# Tuning a minibinder against an archaeal prefoldin subunit

The target is prefoldin subunit beta from an unclassified Candidatus Micrarchaeota archaeon: MAEQQLTEGQKKDLGDYQSLQQQMQMLMMQKQQLAVAQAENKAAVEAVEKAEGKVYRFAGSVLVEKDKTALKEELANEAETLELRAKVIDKQEKQARERLAALVKKLETEFGGAKGE

The starting design is a 93-residue minibinder: SVVEVQVEQLRRYFNLNRRDRRRIKSLLERARERFRDGDKNVELESGDIRVRVVKKGGLIFVFARMAEDGDVYYAFLVILSDEDELDEFIDAL

Here is the predicted structure of the unmutated complex.
């Protein structure tokens, strides 16, 4: 008797909150993986630019000699792809954060503020 | 623990610095005292930070919000199973 029950609307909103939270976790993991890939790409570009001899790239477990100019182009194309993916993830994250904030505010209003109620 | 994971996620998602965490912690400690006195819906604020702790449906809901000049910088909800988890959450902040 000490605790009020959750309304059907509150149960639905809490379920939506859980779904958004799971989406945020997934987006954060994807964003971390992408940041690592971007950092590795940047480091590779710098290493190739400083190289004074032959350059190599792994193809699976096999190390393959690469033309320096060709490798620079490959890395630049990969950087562009990573940047496009980063923009998509950033947009999705922003949208999820806005929806989450709105839902948190809705739930707090439903739980908290009796204006003379 | 589950609570420690929740705190880690909050720190990351909302970029909570140590000063803001201490302010939220202080407010939640005051809310906990009100819970011990029998309140089940406690709202407290300090400057631009507001918290609300609600016991409902057998769960504890912790709302925290930071807003300045109409802009909302942080708004989050943590769902806890009991007052022991609330204590753990406060301690982990």
């Amino acid at each position: 008797m000490a605790e009020q029950q959750l309304t059907e609307g509150q149960k639905k909103d809490l379920g939506d909150y859980q779904s958004l939270q799971q989406q945020m976790q997934m987006l954060m993991m994807q964003k971390q993986q992408l940041a690592v890939a971007q950092a590795e790409n940047k480091a590779a570009v710098e290493a190739v630019e400083k190289a004074e001899g032959k350059v190599y790239r792994f193809a699976g477990s096999v190390l393959v000699e690469k033309d320096k100019t060709a490798l620079k182009e490959e890395l630049a194309n990969e950087a562009e792809t990573l940047e496009l993916r980063a923009k998509v993830i950033d947009k999705q994250e922003k949208q999820a954060r806005e929806r989450l904030a709105a839902l948190v505010k809705k739930l707090e209003t439903e739980f908290g503020g009796a204006k003379g109620e | 623990s589950v609570v420690e994971v929740q705190v880690e996620q909050l720190r990351r998602y909302f970029n909570l610095n140590r000063r803001d965490r201490r302010r939220i912690k202080s407010l939640l400690e005051r809310a906990r005292e009100r819970f011990r006195d029998g309140d089940k819906n406690v709202e407290l604020e300090s400057g631009d930070i507001r918290v609300r702790v609600v016991k409902k449906g057998g769960l504890i809901f912790v709302f925290a919000r930071m807003a300045e000049d109409g802009d909302v910088y942080y708004a989050f909800l943590v769902i806890l199973s009991d007052e022991d988890e609330l204590d753990e959450f406060i301690d982990a902040l």

The site is mostly helical. The target offers nonpolar and aromatic side chains, including Leu14, Tyr17, Met24, Val104 and Phe111, alongside charged Arg97, Lys105 and Glu108 and a loop from Glu3 to Leu6. The binder meets them with its first helix and four strands.

All structures and changes in binding here come from computation, with nothing measured. Every mutation is in the binder, and each trial is compared with the current lead, initially the starting design.

## Trial 1: Tyr13 to Phe, Arg65 to Phe

This pair is predicted to bind more tightly and becomes the current lead. In the first helix, Phe13 gives up tyrosine's hydrogen bonds to the target backbone but still rests on Met24, Gln25 and Met28. On strand 3, Arg65 sat near the target's like-charged Lys105, whereas Phe65 packs against Val104, Lys105 and Glu108. Trading repulsion for packing plausibly helps, though neither mutation is tested alone.

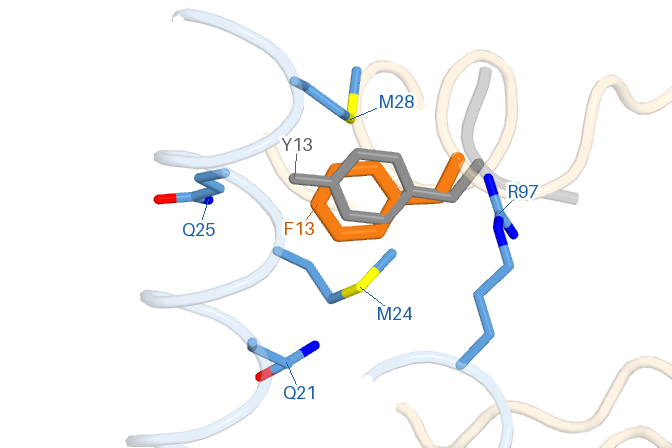
Tyr13 to Phe near the target's Met24, Gln25 and Met28, with the old side chain gray, the new one orange and target residues blue. In every panel, a dashed line is a polar contact in that particular model; a bond that most other predictions lack is treated as absent in the text.

## Trial 2: Glu43 to Gln, Phe63 to Tyr

The variant ranks worse. Gln43 removes a like charge from strand 1 near the target's Glu108, and Tyr63, on strand 3, adds a hydrogen bond to the backbone of Leu107. Both look helpful, so the explanation is unclear, although the binder's Lys56 does lose the target's Gln4.

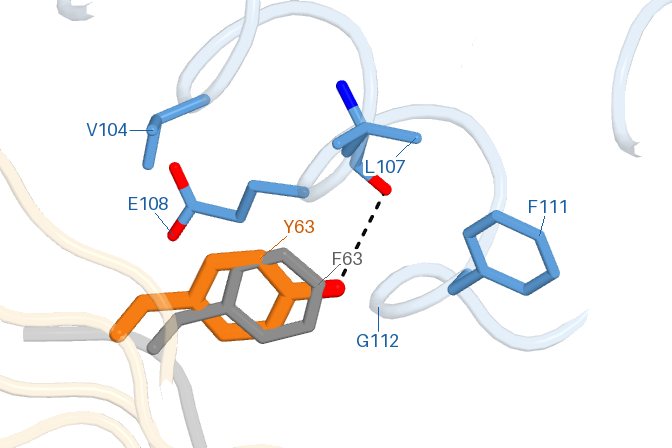
Phe63 to Tyr beside the target's Leu107, Glu108 and Phe111.

## Trial 3: Val54 to Phe, Phe63 to Tyr, Phe65 to Ser

By the model, this design is far less likely to bind, and it has no reliable pose. Serine is too small to cover the target's Val104 as Phe65 does, which may matter, but the bulkier residues at 54 and 63 could also be responsible.

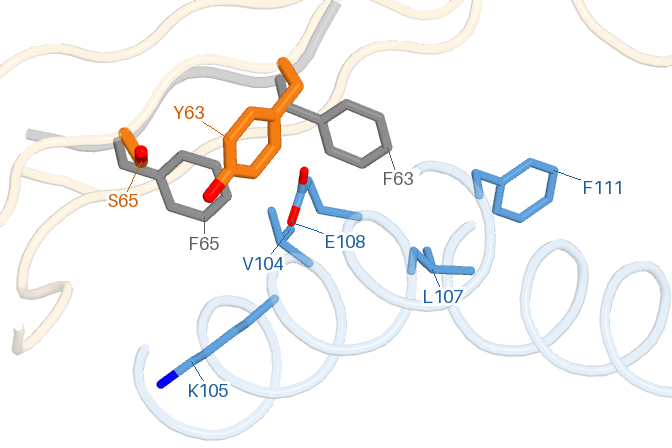
Phe63 to Tyr and Phe65 to Ser, with the target's Val104, Lys105 and Leu107.

## Trial 4: Asn41 to Gln, Phe61 to Tyr, Phe65 to Tyr, Leu77 to Lys

These mutations are expected to hurt badly, and the binder cannot be placed with confidence. In the current lead, Leu77 on strand 4 lies against the target's Tyr17 and Val104. Burying a lysine there would probably be costly, as might the added hydroxyls.

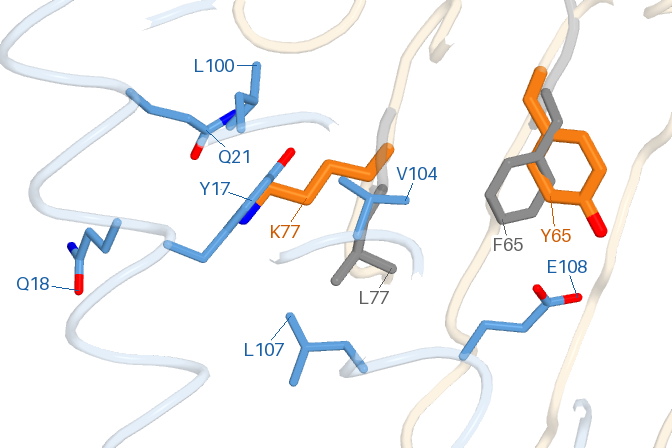
Leu77 to Lys and Phe65 to Tyr, laid onto the earlier design's pose near the target's Tyr17 and Val104.

## Trial 5: Phe13 to His, Asn41 to Leu, Glu43 to Ala, Leu77 to Met

Predicted binding is much weaker. His13 keeps only the target's Met24, and Leu41, on strand 1, loses asparagine's hydrogen bond to the Gly112 backbone. Ala43 makes no lasting contact. Met77 extends its packing to the target's Leu14 and Leu107, apparently without offsetting the losses.

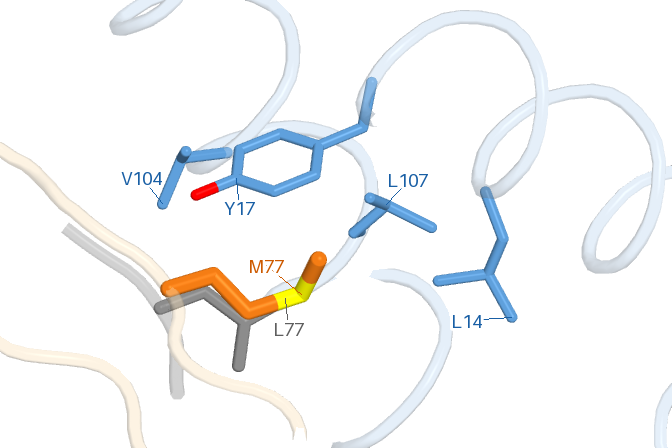
Leu77 to Met among the target's Leu14, Tyr17, Val104 and Leu107.

## Trial 6: Phe13 to Val, Glu43 to Ile, Phe63 to Gln, Ile79 to Val

This set ranks far worse and yields no dependable pose. It removes the rings that cover the target's Met24 and Leu107, so lost nonpolar packing is a reasonable guess.

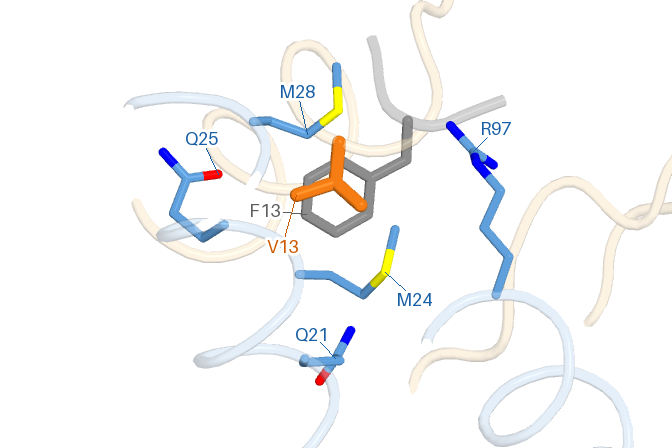
Phe13 to Val near the target's Met24, Gln25 and Met28.

## Trial 7: Phe13 to Leu, Phe14 to Ala, Arg50 to Ser, Phe63 to Trp

The model finds binding much less likely, and the binder shifts. Leu13 only grazes the target, Ala14 has no steady contact, and Ser50, on strand 2, forfeits arginine's salt bridge to the target's Glu108. Trp63 gains a hydrogen bond to the target's Val104 backbone and packs against Phe111, but its size may contribute to the shift.

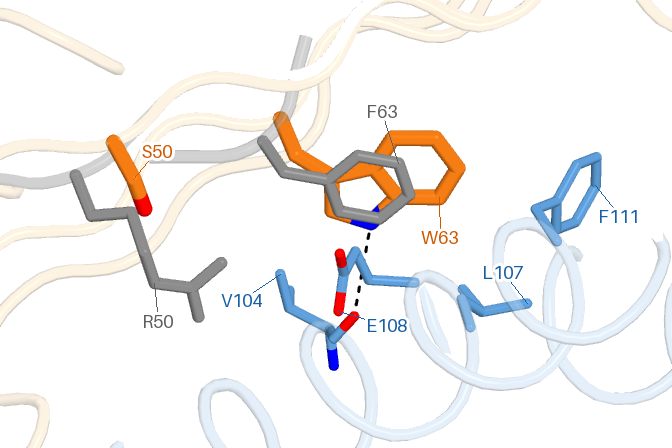
Phe63 to Trp and Arg50 to Ser beside the target's Val104, Glu108 and Phe111.

## Trial 8: Arg52 to His, Tyr73 to Glu

The ranking is about unchanged, and the current lead stays. On strand 2, His52 replaces arginine's salt bridge to the target's Glu108 with a hydrogen bond, which may be an adequate substitute. Position 73 makes no steady contact with either side chain.

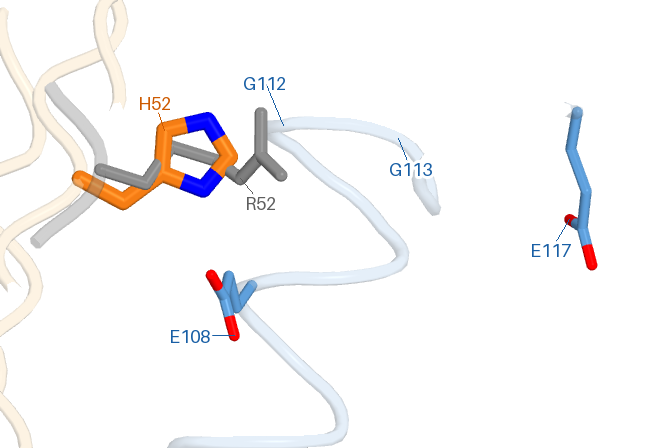
Arg52 to His near the target's Glu108 and Gly112.

## Trial 9: Arg12 to Gln, Gly57 to Ala, Phe76 to Trp

Tighter binding is predicted, and all three mutations carry forward. On strand 4, Phe76 only brushed the target, while the larger Trp76 packs against Gln21 and Leu100. In a loop, Ala57 settles onto the target's Gln5 and Leu6 and makes a backbone hydrogen bond with Gln4. Gln12 touches the target's Met28 as arginine did. The fuller packing at 57 and 76 may explain the gain.

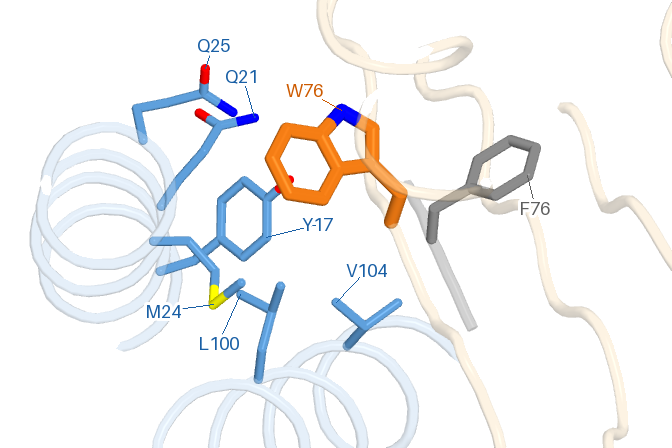
Phe76 to Trp near the target's Tyr17, Gln21 and Leu100.

## Trial 10: Asn41 to Leu, Arg52 to Trp, Tyr74 to Trp, Leu77 to Phe

This combination ranks far worse, with no trustworthy pose. Leu41 cannot make asparagine's hydrogen bonds to the target backbone, and Trp52 cannot form a salt bridge with Glu108. The larger side chains might also crowd the interface.

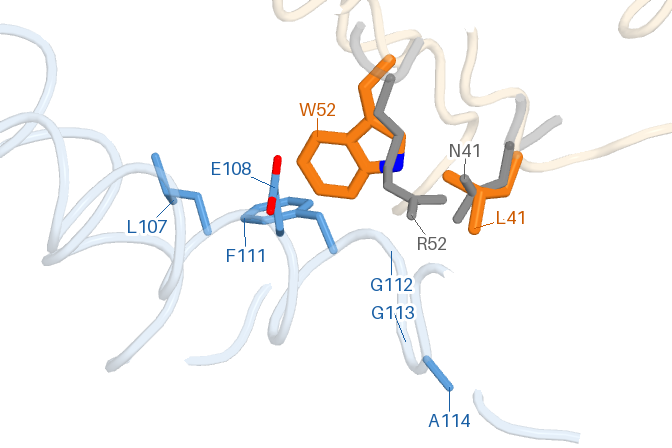
Arg52 to Trp and Asn41 to Leu, with the target's Glu108, Phe111 and Gly112.

## Trial 11: Phe13 to Glu, Arg52 to Asn

The pair is predicted to bind far more weakly. Phe13 packed against the target's Met24, Arg97 and Leu100, but Glu13 makes only a backbone hydrogen bond to Arg97. Asn52 hydrogen-bonds to the target's Glu108, much as the tolerated histidine did, so suspicion falls mainly on the lost ring.

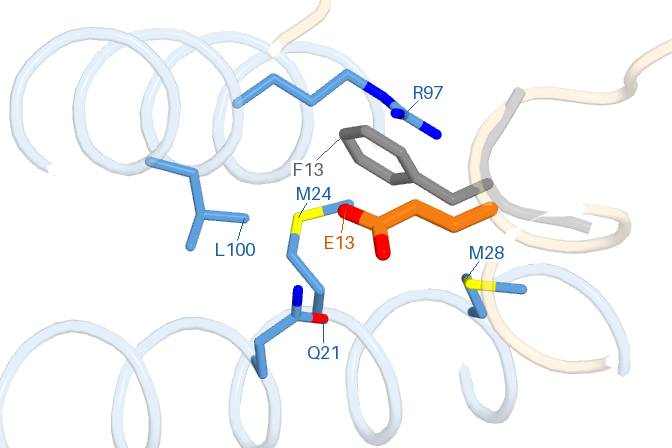
Phe13 to Glu near the target's Met24, Arg97 and Leu100.

## Trial 12: Phe65 to Arg, Tyr73 to Trp

These mutations are expected to hurt. Arg65 gains a salt bridge to the target's Glu108, but the binder's Arg50 loses its own, and the ring's packing on Val104 and Lys105 disappears. Trp73 remains at the margin. Together with trial 1, this suggests that position 65 prefers phenylalanine to arginine.

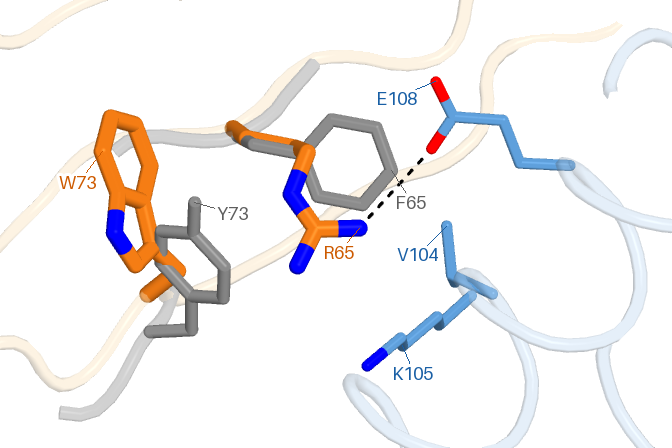
Phe65 to Arg and Tyr73 to Trp, with the target's Val104, Lys105 and Glu108.

## Trial 13: Arg52 to Tyr, Lys56 to Asn, Phe61 to Tyr

Binding is far less likely by the model, which settles on no clear pose. Tyr52 drops the charge facing the target's Glu108, Asn56 shortens a side chain lying on Leu6, and Tyr61 brings a hydroxyl toward nonpolar Leu14 and Phe111. Any of these could contribute.

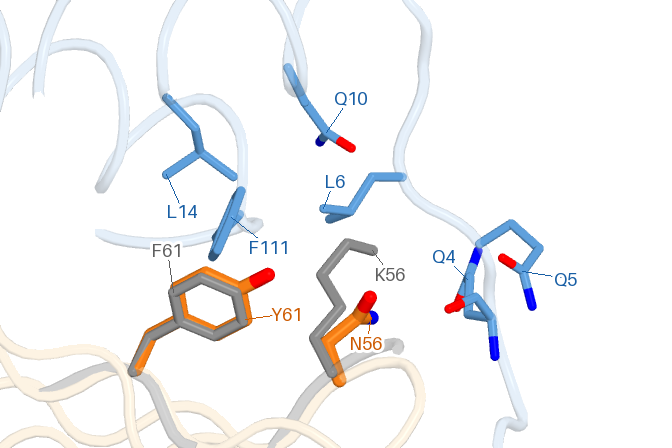
Lys56 to Asn and Phe61 to Tyr, laid onto the earlier design's pose near the target's Leu6, Leu14 and Phe111.

## Trial 14: Asn41 to Ser, Phe61 to Leu

Predicted binding hardly changes, and neither mutation is kept. Ser41 still hydrogen-bonds to the target's Gly112 backbone. Leu61, on strand 3, loses the target's Leu14 but holds Phe111. Preserving each position's chemical character seems to be enough here.

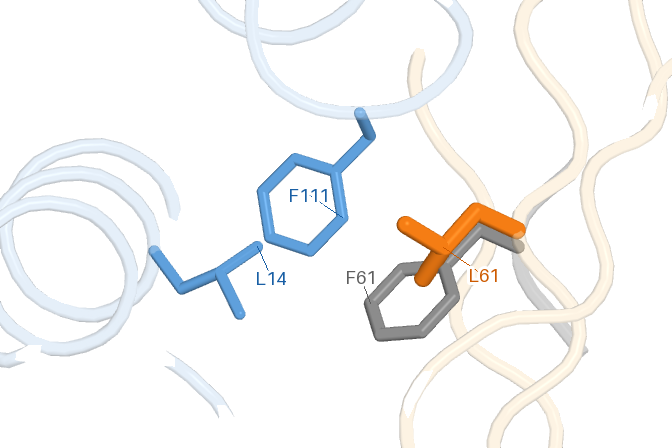
Phe61 to Leu beside the target's Leu14 and Phe111.

## Trial 15: Val54 to Ile, Lys56 to Arg, Tyr73 to Val, Tyr74 to Asp

This variant ranks better and becomes the current lead. On strand 2, Ile54 packs against the target's Phe111, which valine scarcely reached, and Arg56 trades Phe111 for Gln4 while keeping Leu6. On strand 4, Asp74 turns a packing contact with the target's Arg97 into a salt bridge, and Val73 stays peripheral. The closer fit and the charge pairing may both contribute.

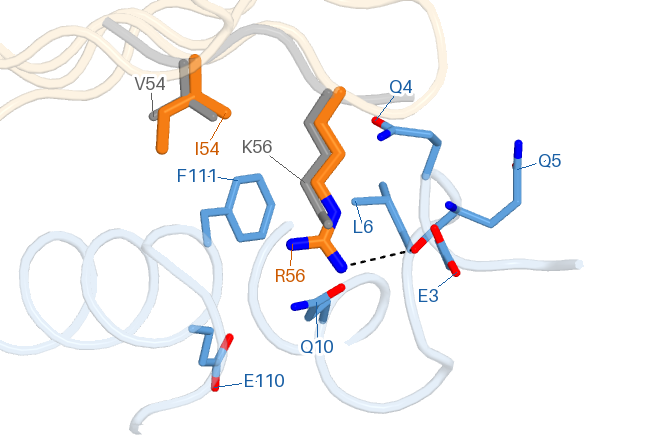
Lys56 to Arg and Val54 to Ile near the target's Gln4, Leu6 and Phe111.

## Trial 16: Gln9 to Thr, Leu77 to Tyr

Much weaker binding is predicted, and the pose moves. Tyr77 reaches the target's Leu14 and Leu107 but loses Val104 and the backbone hydrogen bond to Tyr17. Gln9, in the first helix, had little contact to lose, so a poor fit at 77 is the likelier cause.

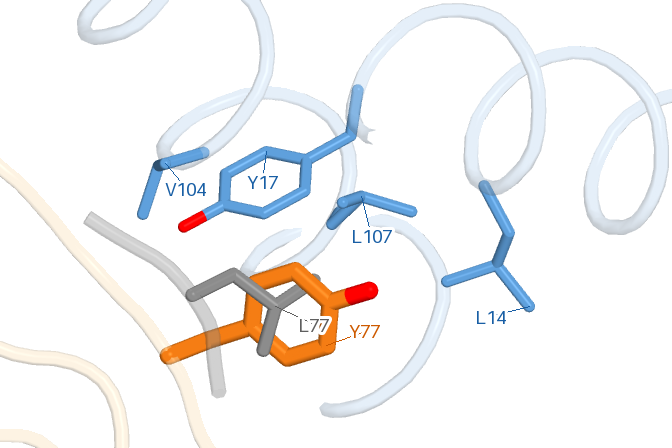
Leu77 to Tyr among the target's Leu14, Tyr17, Val104 and Leu107.

## Trial 17: Lys40 to Arg, Asp69 to Gly

The design ranks about the same, so the current lead stands. Both positions lie in loops with no steady target contact before or after, which fits the neutral result.

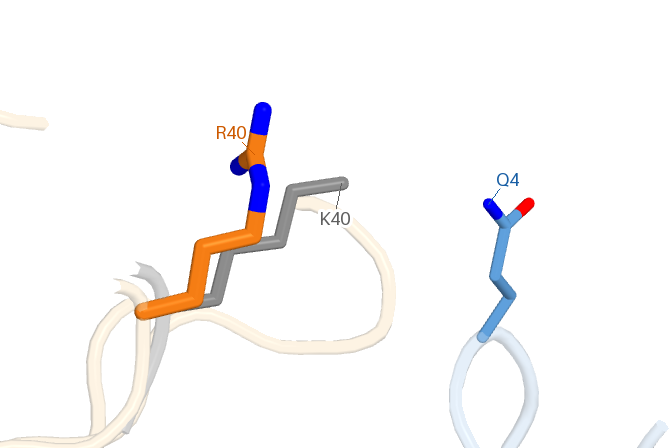
Lys40 to Arg, shown with the target's Gln4.

## The final design

The best design comes from trial 15 and also carries the mutations of trials 1 and 9. It ranks far better than the start, with a confidently predicted interface.

Its sequence is: SVVEVQVEQLRQFFNLNRRDRRRIKSLLERARERFRDGDKNVELESGDIRVRVIKRAGLIFVFAFMAEDGDVVDAWLVILSDEDELDEFIDAL

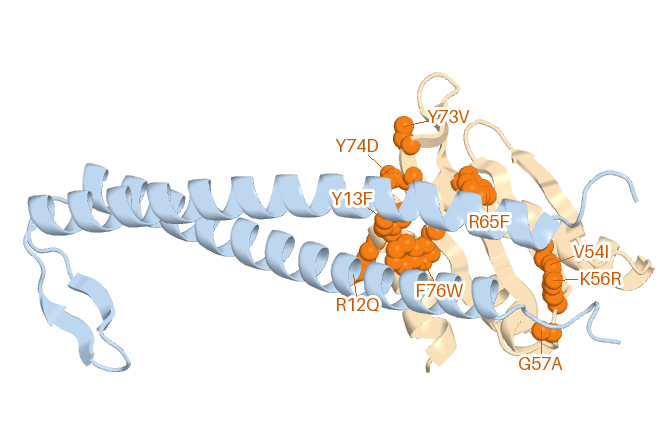
The final complex, with the target pale blue, the binder pale orange and side chains that differ from the start as orange spheres.

## What this target wants from a binder

The predictions favor broad nonpolar packing. The binder's Phe13 covers the target's Met24 and Leu100, Trp76 meets Gln21 and Leu100, and Leu77 fits against Tyr17 and Val104. Ile54, Phe61, Phe63 and Phe65 line the target's helix from Val104 to Phe111, with leucine tolerated at 61.

Around that core, the predictions favor complementary polar groups: Arg50 and Arg52 facing the target's Glu108, with histidine tolerated at 52, and Asp74 facing Arg97. The binder's Arg56 and Ala57 hold the target's loop at Gln4 and Leu6.

They argue against smaller or charged side chains at 13, arginine or serine at 65, and tyrosine at 61 or 63. Every variant that replaced Phe63 or Leu77 ranked lower, even when it added contacts. Since the mutations always came in groups, these preferences remain inferences.